Mutations in a minibinder against a phosphopantetheine-binding protein

The target was a phosphopantetheine-binding protein from Rhodobacterales: MDGSFLTLDDGLQRKVVEILALQAMREPSGLTPEMTLEGLGIDSLGMAEVIFAVEEAFDVQIPFNANDPQAAALDLSSVGSVCAAVARLVRDQRG

The starting design was this 94-residue minibinder: SVPAQLETLRPRLNGFAARMERRYRREGEPDKAEQTRKADENIMEILSSGKPLSEQIKLAKEGKAAVEKLEEPGELAILLYNITIDQVQRIYNQ

Modelled complex:
């Protein structure tokens, strides 16, 4: 009912980790914040798939640059950085 | 194998293109959605062509350049070409 502030840390992290784990073909419990997307085998196409899955999951719009197909406008280099970037987008766009 | 890798790549790119197209339509950009649909068709033809990978890369770059010359190029259509080029290049470099 009271739709004021929502704490997204644990739930958001879990959902982002689930998206990344599915893309990397791993169990969510096997991902740590320090793991890089490159090290998980997530290439340019995998990254694009992750971006759209995040947009759908959180009802946000992720900005990107046309000059680099792997470079979203966000720091998406590691599991931890993806979680942080998504949290920032959700805060800024739903805010 | 190269043929198997291309067979795996095509449906993934096609699915990504469909999402890009839906995003453009949702944003009220039907001309850019059409650019994306046409790019997908061209990419599917290239990847099923049986041509050497170096030629497939060249054709994808030509398709990208054609989009870039449009008055209002669709950024997602260009991204679809960039991802395609990167993916075929990765196979070629193996």
């Amino acid at each position: 009912m009271d739709g004021s502030f929502l704490t997204l840390d644990d739930g958001l992290q879990r959902k982002v980790v689930e998206i990344l784990a599915l893309q990397a073909m791993r169990e969510p419990s096997g991902l740590t914040p320090e793991m890089t997307l490159e090290g998980l085998g997530i290439d340019s196409l995998g990254m694009a798939e992750v971006i759209f899955a995040v947009e759908e999951a959180f009802d946000v719009q992720i900005p990107f640059n046309a000059n680099d197909p792997q470079a979203a406008a966000l720091d998406l280099s590691s599991v931890g950085s993806v979680c942080a970037a998504v949290a920032r987008l959700v805060r800024d766009q739903r805010g | 194998s190269v043929p198997a890798q291309l067979e795996t790549l095509r449906p993934r790119l096609n699915g990504f293109a469909a999402r890009m197209e839906r995003r453009y339509r949702r944003e009220g950009e039907p001309d850019k959605a059409e650019q994306t649909r046409k790019a997908d068709e061209n990419i599917m033809e290239i990847l099923s062509s049986g041509k050497p990978l170096s030629e497939q890369i060249k054709l994808a770059k030509e398709g990208k350049a054609a989009v870039e010359k449009l008055e209002e190029p669709g950024e997602l259509a260009i991204l679809l070409y960039n991802i395609t080029i990167d993916q075929v290049q990765r196979i070629y470099n193996q």

The site on the target combined the hydrophobic residues L45, A48, F52 and F64 with polar ones such as D43, S44, E49 and Q61. The binder met it with helices 1 and 4. All structures and binding changes here were predicted by computation, not observed in experiments. Each variant was compared with the parent sequence, meaning the best design up to that point.

1. The first variant combined R22K in helix 1 with R90K in helix 4. R22 had no steady contact with the target, and R90 only grazed target D43. Predicted binding was stronger, and both mutations were carried forward. K22 still made no lasting contact, but K90 formed a salt bridge with target D43. That charge pair was the likelier source of the gain, although neither mutation was tried alone.

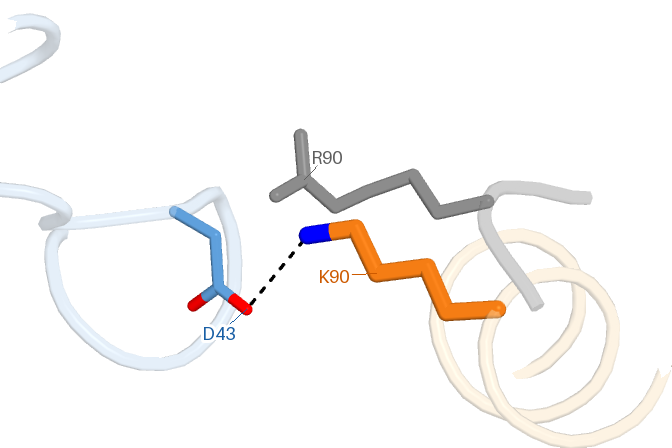
R90K beside target D43, with the old side chain in gray, the new one in orange and the target in blue. The close-ups each come from a single predicted structure, whose polar contacts are dashed; a bond that most other predictions lack is treated as absent in the text.

2. Next came F16V, R23Y and D86H. F16 had packed against target A48, F52 and F64, and D86 had hydrogen-bonded to target S44. R23 had formed a salt bridge with target E55, touched Q61 and F64, and hydrogen-bonded to the I62 backbone. The set was predicted to improve binding and entered the parent sequence. V16 kept only target A48, Y23 brushed target F52 and E55, and H86 retained the serine hydrogen bond. These sparser contacts did not explain the gain.

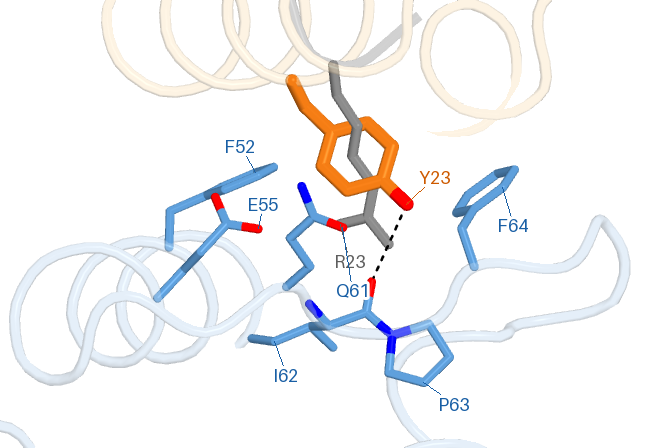
R23Y with target F52, E55, Q61, I62 and F64.

3. R26V and E27F changed neighbors in helix 1. R26 had no regular partner, while E27 had hydrogen-bonded to target Q61. The pair was predicted to weaken binding and was dropped. V26 found no partner either, and F27 rested against target Q61. A phenyl ring cannot replace a carboxylate's hydrogen bond, which may have been the cost.

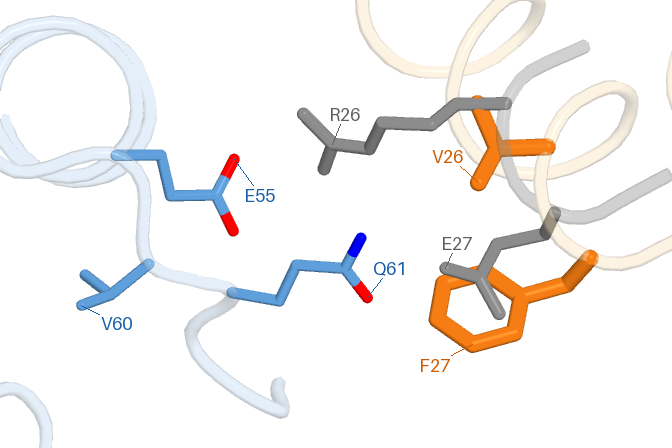
E27F and R26V with target E55, V60 and Q61.

4. In helix 4, A77T was paired with Q87L. A77 had made no consistent contact, whereas Q87 had hydrogen-bonded to target D43 and lain against L45. Predicted binding was far weaker. L87 still touched target L45, as binder V16 now did, but the hydrogen bond was gone. So were the H86 bond to target S44 and the K90 bridge to target D43. The glutamine may have supported this whole polar cluster, though an effect of T77 could not be excluded.

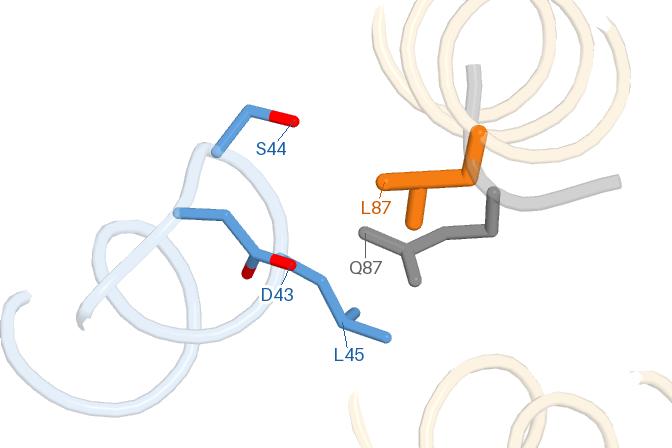
Q87L with target D43, S44 and L45.

5. The single mutation L76Y replaced a helix 4 leucine that sat against target F64. Predicted binding was about the same, so the parent sequence stood. Y76 reached target F52 as well as F64. There seemed to be room for an aromatic ring here, but little reward for it.

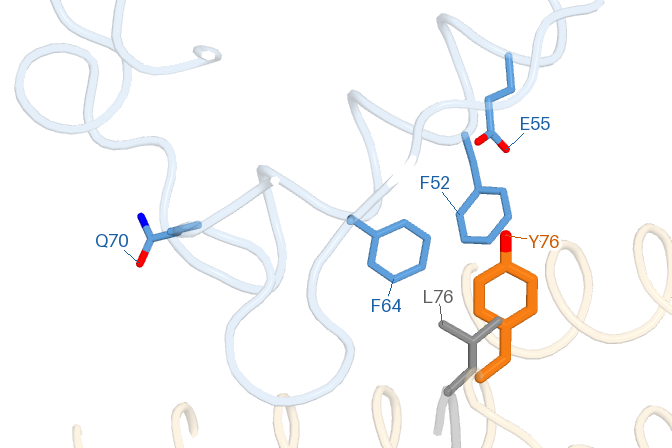
L76Y with target F52, E55, F64 and Q70.

6. M20Y, E75L and I83T spanned both helices, at positions that had touched target F52, A66 and L45, respectively. Together they were predicted to destabilize the complex. Y20 and T83 kept their partners, while L75 met target N67 and P69. The binder shifted, bringing V16 onto target F52 and Y23 onto target F64 but breaking the hydrogen bonds of its E27 and H86. The new packing apparently did not repay those losses, and no one mutation could be blamed.

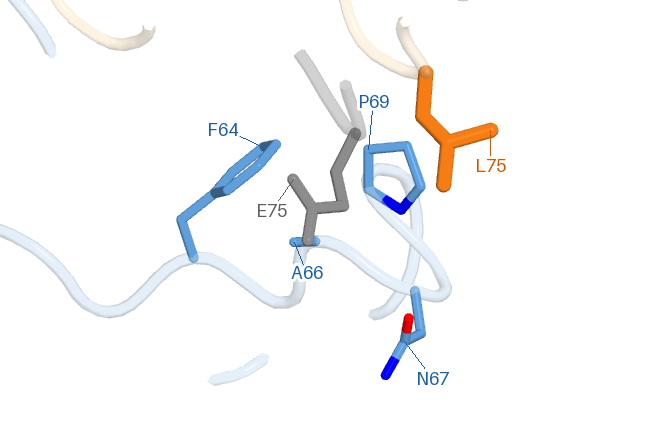
E75L with target F64, A66, N67 and P69.

7. L76N put a short, polar amide in place of the leucine on target F64. It was predicted to diminish binding. N76 only skimmed target N65, and binder E27 lost its hydrogen bond to target Q61. Reduced nonpolar surface beside the phenylalanine was one possible cause.

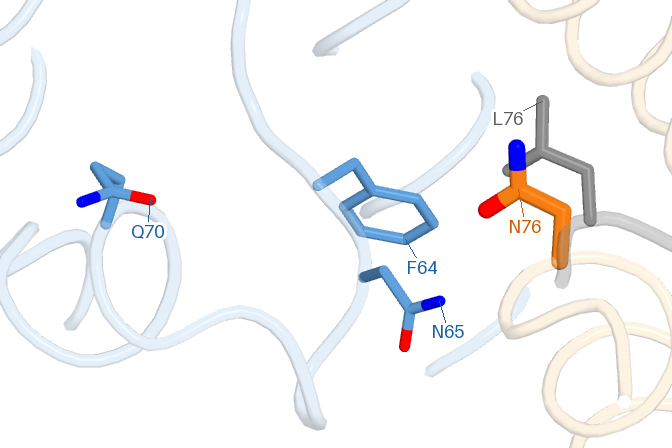
L76N with target F64, N65 and Q70.

8. L76K exchanged the same leucine, the partner of target F64, for lysine. Predicted binding was essentially unchanged, and leucine stayed. Like asparagine, K76 barely reached target N65, and binder E27 again lost its bond, so the contacts did not explain the different outcomes. Perhaps lysine's long chain, like tyrosine's ring, supplied nonpolar bulk that asparagine lacked.

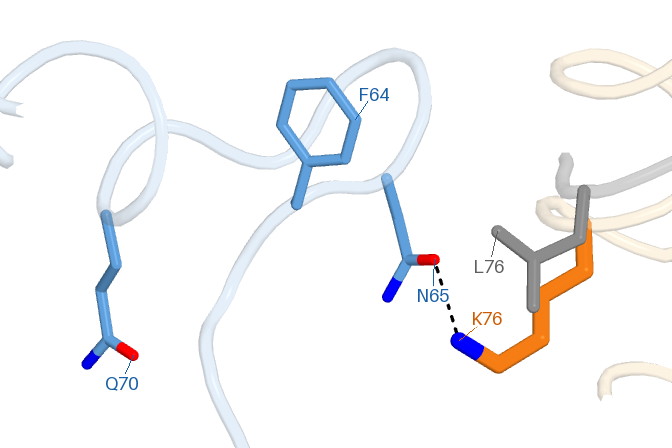
L76K with target F64, N65 and Q70.

9. This variant carried L13Y, L79Y and K90H. L13 had lightly touched target L45, L79 had leaned on target F64, and K90 had paired with target D43. The combination was predicted to impair binding. Y13 settled against target L45 and Y79 added target A48, but H90 had no stable contact. Elsewhere, binder R12 bridged to target D43 and V16 reached target E49, while Q87 left target L45. Histidine is mostly uncharged at neutral pH, so losing the lysine's charge plausibly contributed.

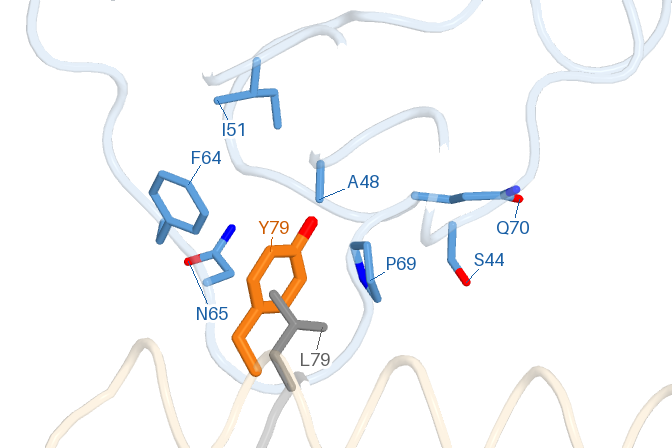
L79Y with nearby target residues, including A48 and F64.

10. H86D restored the starting aspartate where histidine had been hydrogen-bonding to target S44. It was predicted to strengthen binding, and this variant became the parent sequence. D86 bonded to the same serine, probably more effectively because a carboxylate is a strong acceptor for a hydroxyl group. In hindsight, the gain in variant 2 likely came from F16V, R23Y or both.

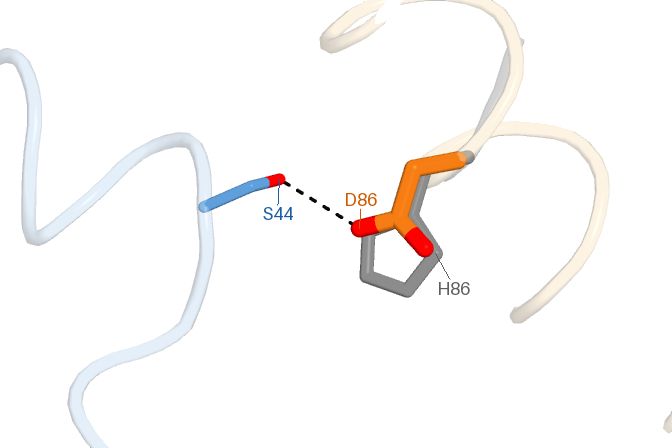
H86D with target S44.

11. R12K, E27A and I83Q came together. R12 had lain along target L45 and formed a salt bridge with E49. E27 had bonded to target Q61, and I83 had covered target S44 and L45. The variant was predicted to weaken binding greatly, and it could not be placed reliably on the target. New contacts were therefore unknown, but disturbing a charge pair, a hydrogen bond and hydrophobic packing at once may have been too much.

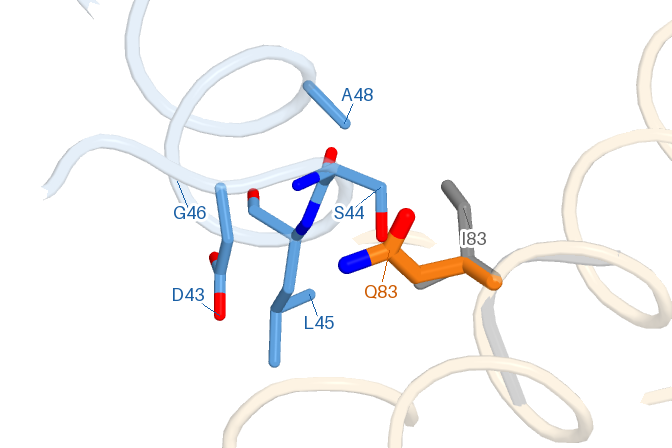
I83Q, overlaid on the parent's pose, with target D43, S44, L45, G46 and A48.

12. R19N shortened a helix 1 arginine that had packed against target F52 and E56 and formed a salt bridge with the latter. Predicted binding hardly moved, and the mutation was not kept. N19 held on to target F52 alone. The bridge was apparently worth little, as is common for charge pairs that compete with water.

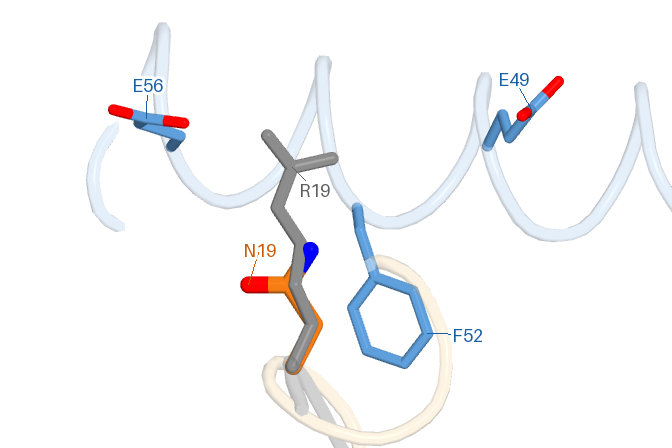
R19N with target E49, F52 and E56.

13. Then came R26H, I83T and Q87E. R26 had just grazed target Q61, I83 had rested on target S44 and L45, and Q87 had engaged target D43 and L45. Predicted binding was much weaker, with no trustworthy arrangement of the complex. Glutamate at binder position 87 may have repelled target D43, and threonine would have offered target L45 less hydrophobic surface.

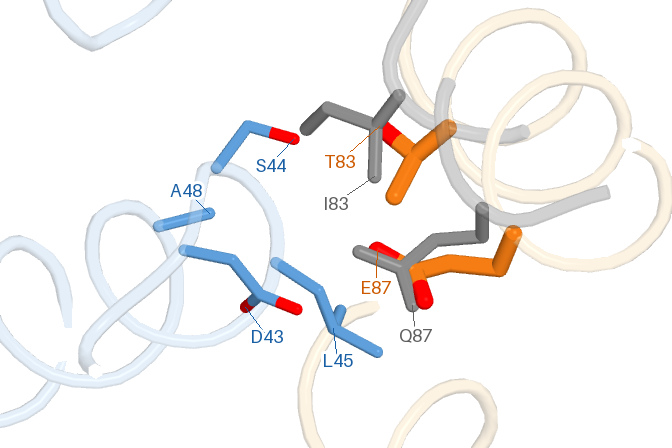
Q87E and I83T with target D43, S44, L45 and A48.

14. Another triple combined V16Y, R26Y and Q87R. V16 had sat against target A48, R26 had marginally touched target Q61, and Q87 had contacted target D43 and L45. These mutations were predicted to destabilize the complex severely, and the binder's position was uncertain. Crowding by tyrosine at 16 or arginine at 87 was conceivable. All three replacements of Q87 had now accompanied large losses, though always alongside other mutations.

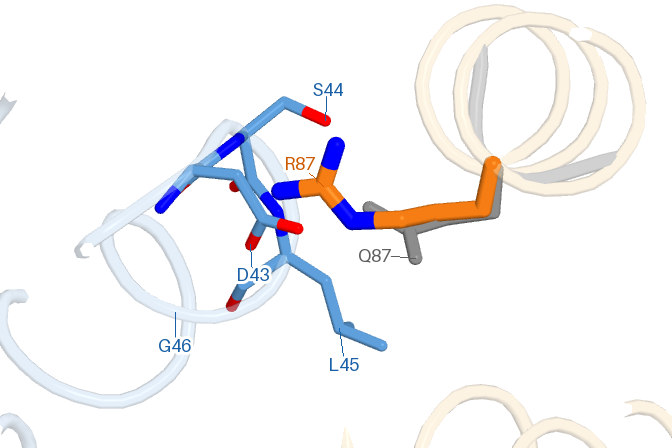
Q87R, overlaid on the parent's pose, with target D43, S44, L45 and G46.

15. I83H altered only the isoleucine lying over target S44 and L45. Predicted binding was weaker. H83 still touched target L45, but the binder moved. Its R12 packed against target E49 instead of L45, its V16 traded target A48 for L45 and E49, and its Y23 left target Q61. A flat, polar ring probably fitted the leucine less well than a branched hydrocarbon, consistent with the variants containing threonine or glutamine here.

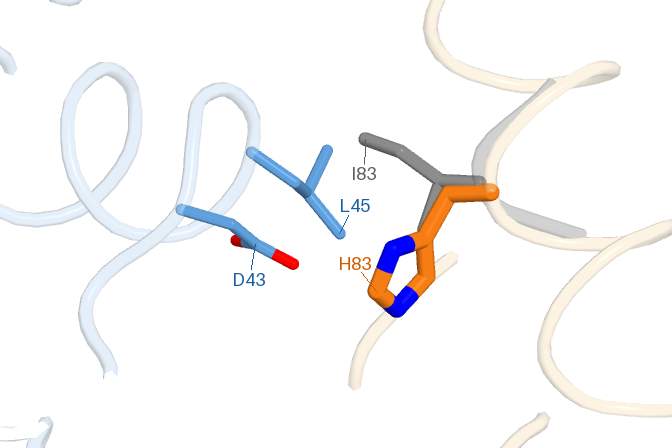
I83H with target D43 and L45, with the parent overlaid on the variant's pose.

16. L76I and D86L changed the helix 4 residues that had packed against target F64 and hydrogen-bonded to target S44, respectively. The pair was predicted to diminish binding sharply. I76 kept its partner, but L86 scarcely met the serine. Binder V16 moved from target A48 to F52, E75 gained target F64, L79 gained target P69, and both Y23 and E27 lost target Q61. Leucine's side chain cannot hydrogen-bond, making D86L the likelier cause, although it was not isolated.

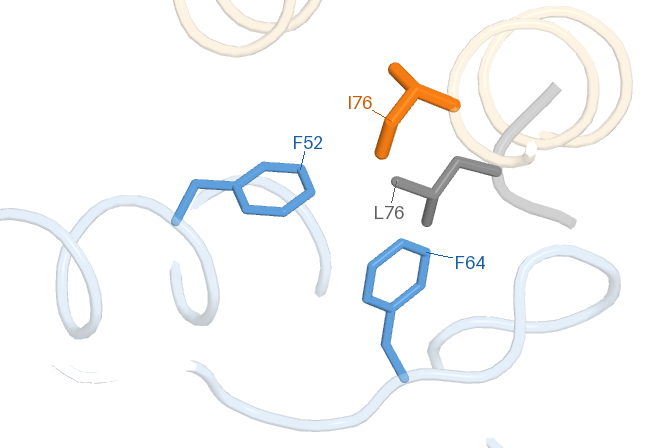
L76I with target F52 and F64.

The best design was variant 10, which differed from the start by F16V, R22K, R23Y and R90K. Its predicted binding was far stronger than the starting design's, and its interface was modelled with confidence. This was its sequence: SVPAQLETLRPRLNGVAARMEKYYRREGEPDKAEQTRKADENIMEILSSGKPLSEQIKLAKEGKAAVEKLEEPGELAILLYNITIDQVQKIYNQ

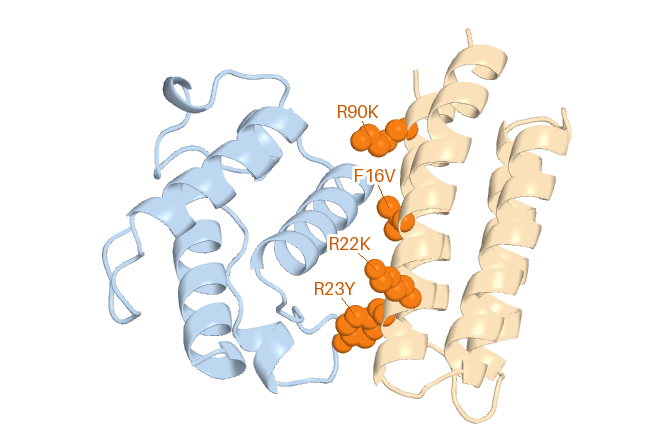
The final complex, with the target in pale blue, the binder in pale orange and side chains that differ from the start as orange spheres.

What, then, did this target want? Around target D43, S44 and L45, the predictions favored a cluster on binder helix 4: hydrophobic isoleucine at 83, aspartate at 86 to accept a hydrogen bond, neutral glutamine at 87 and positively charged lysine at 90. Single mutations supported the first two choices, while the others rested on combinations. On helix 1, the favored design had R12 pairing with target E49, a small V16 against target A48, and Y23 and E27 meeting target Q61. Binder L76 and L79 covered target F64.

There was some latitude, since binder position 19 accepted asparagine and 76 accepted tyrosine or lysine. The predictions disfavored asparagine at 76, polar side chains at 83, and combinations that removed the polar contacts at 27, 86, 87 or 90, even when new packing appeared in their place.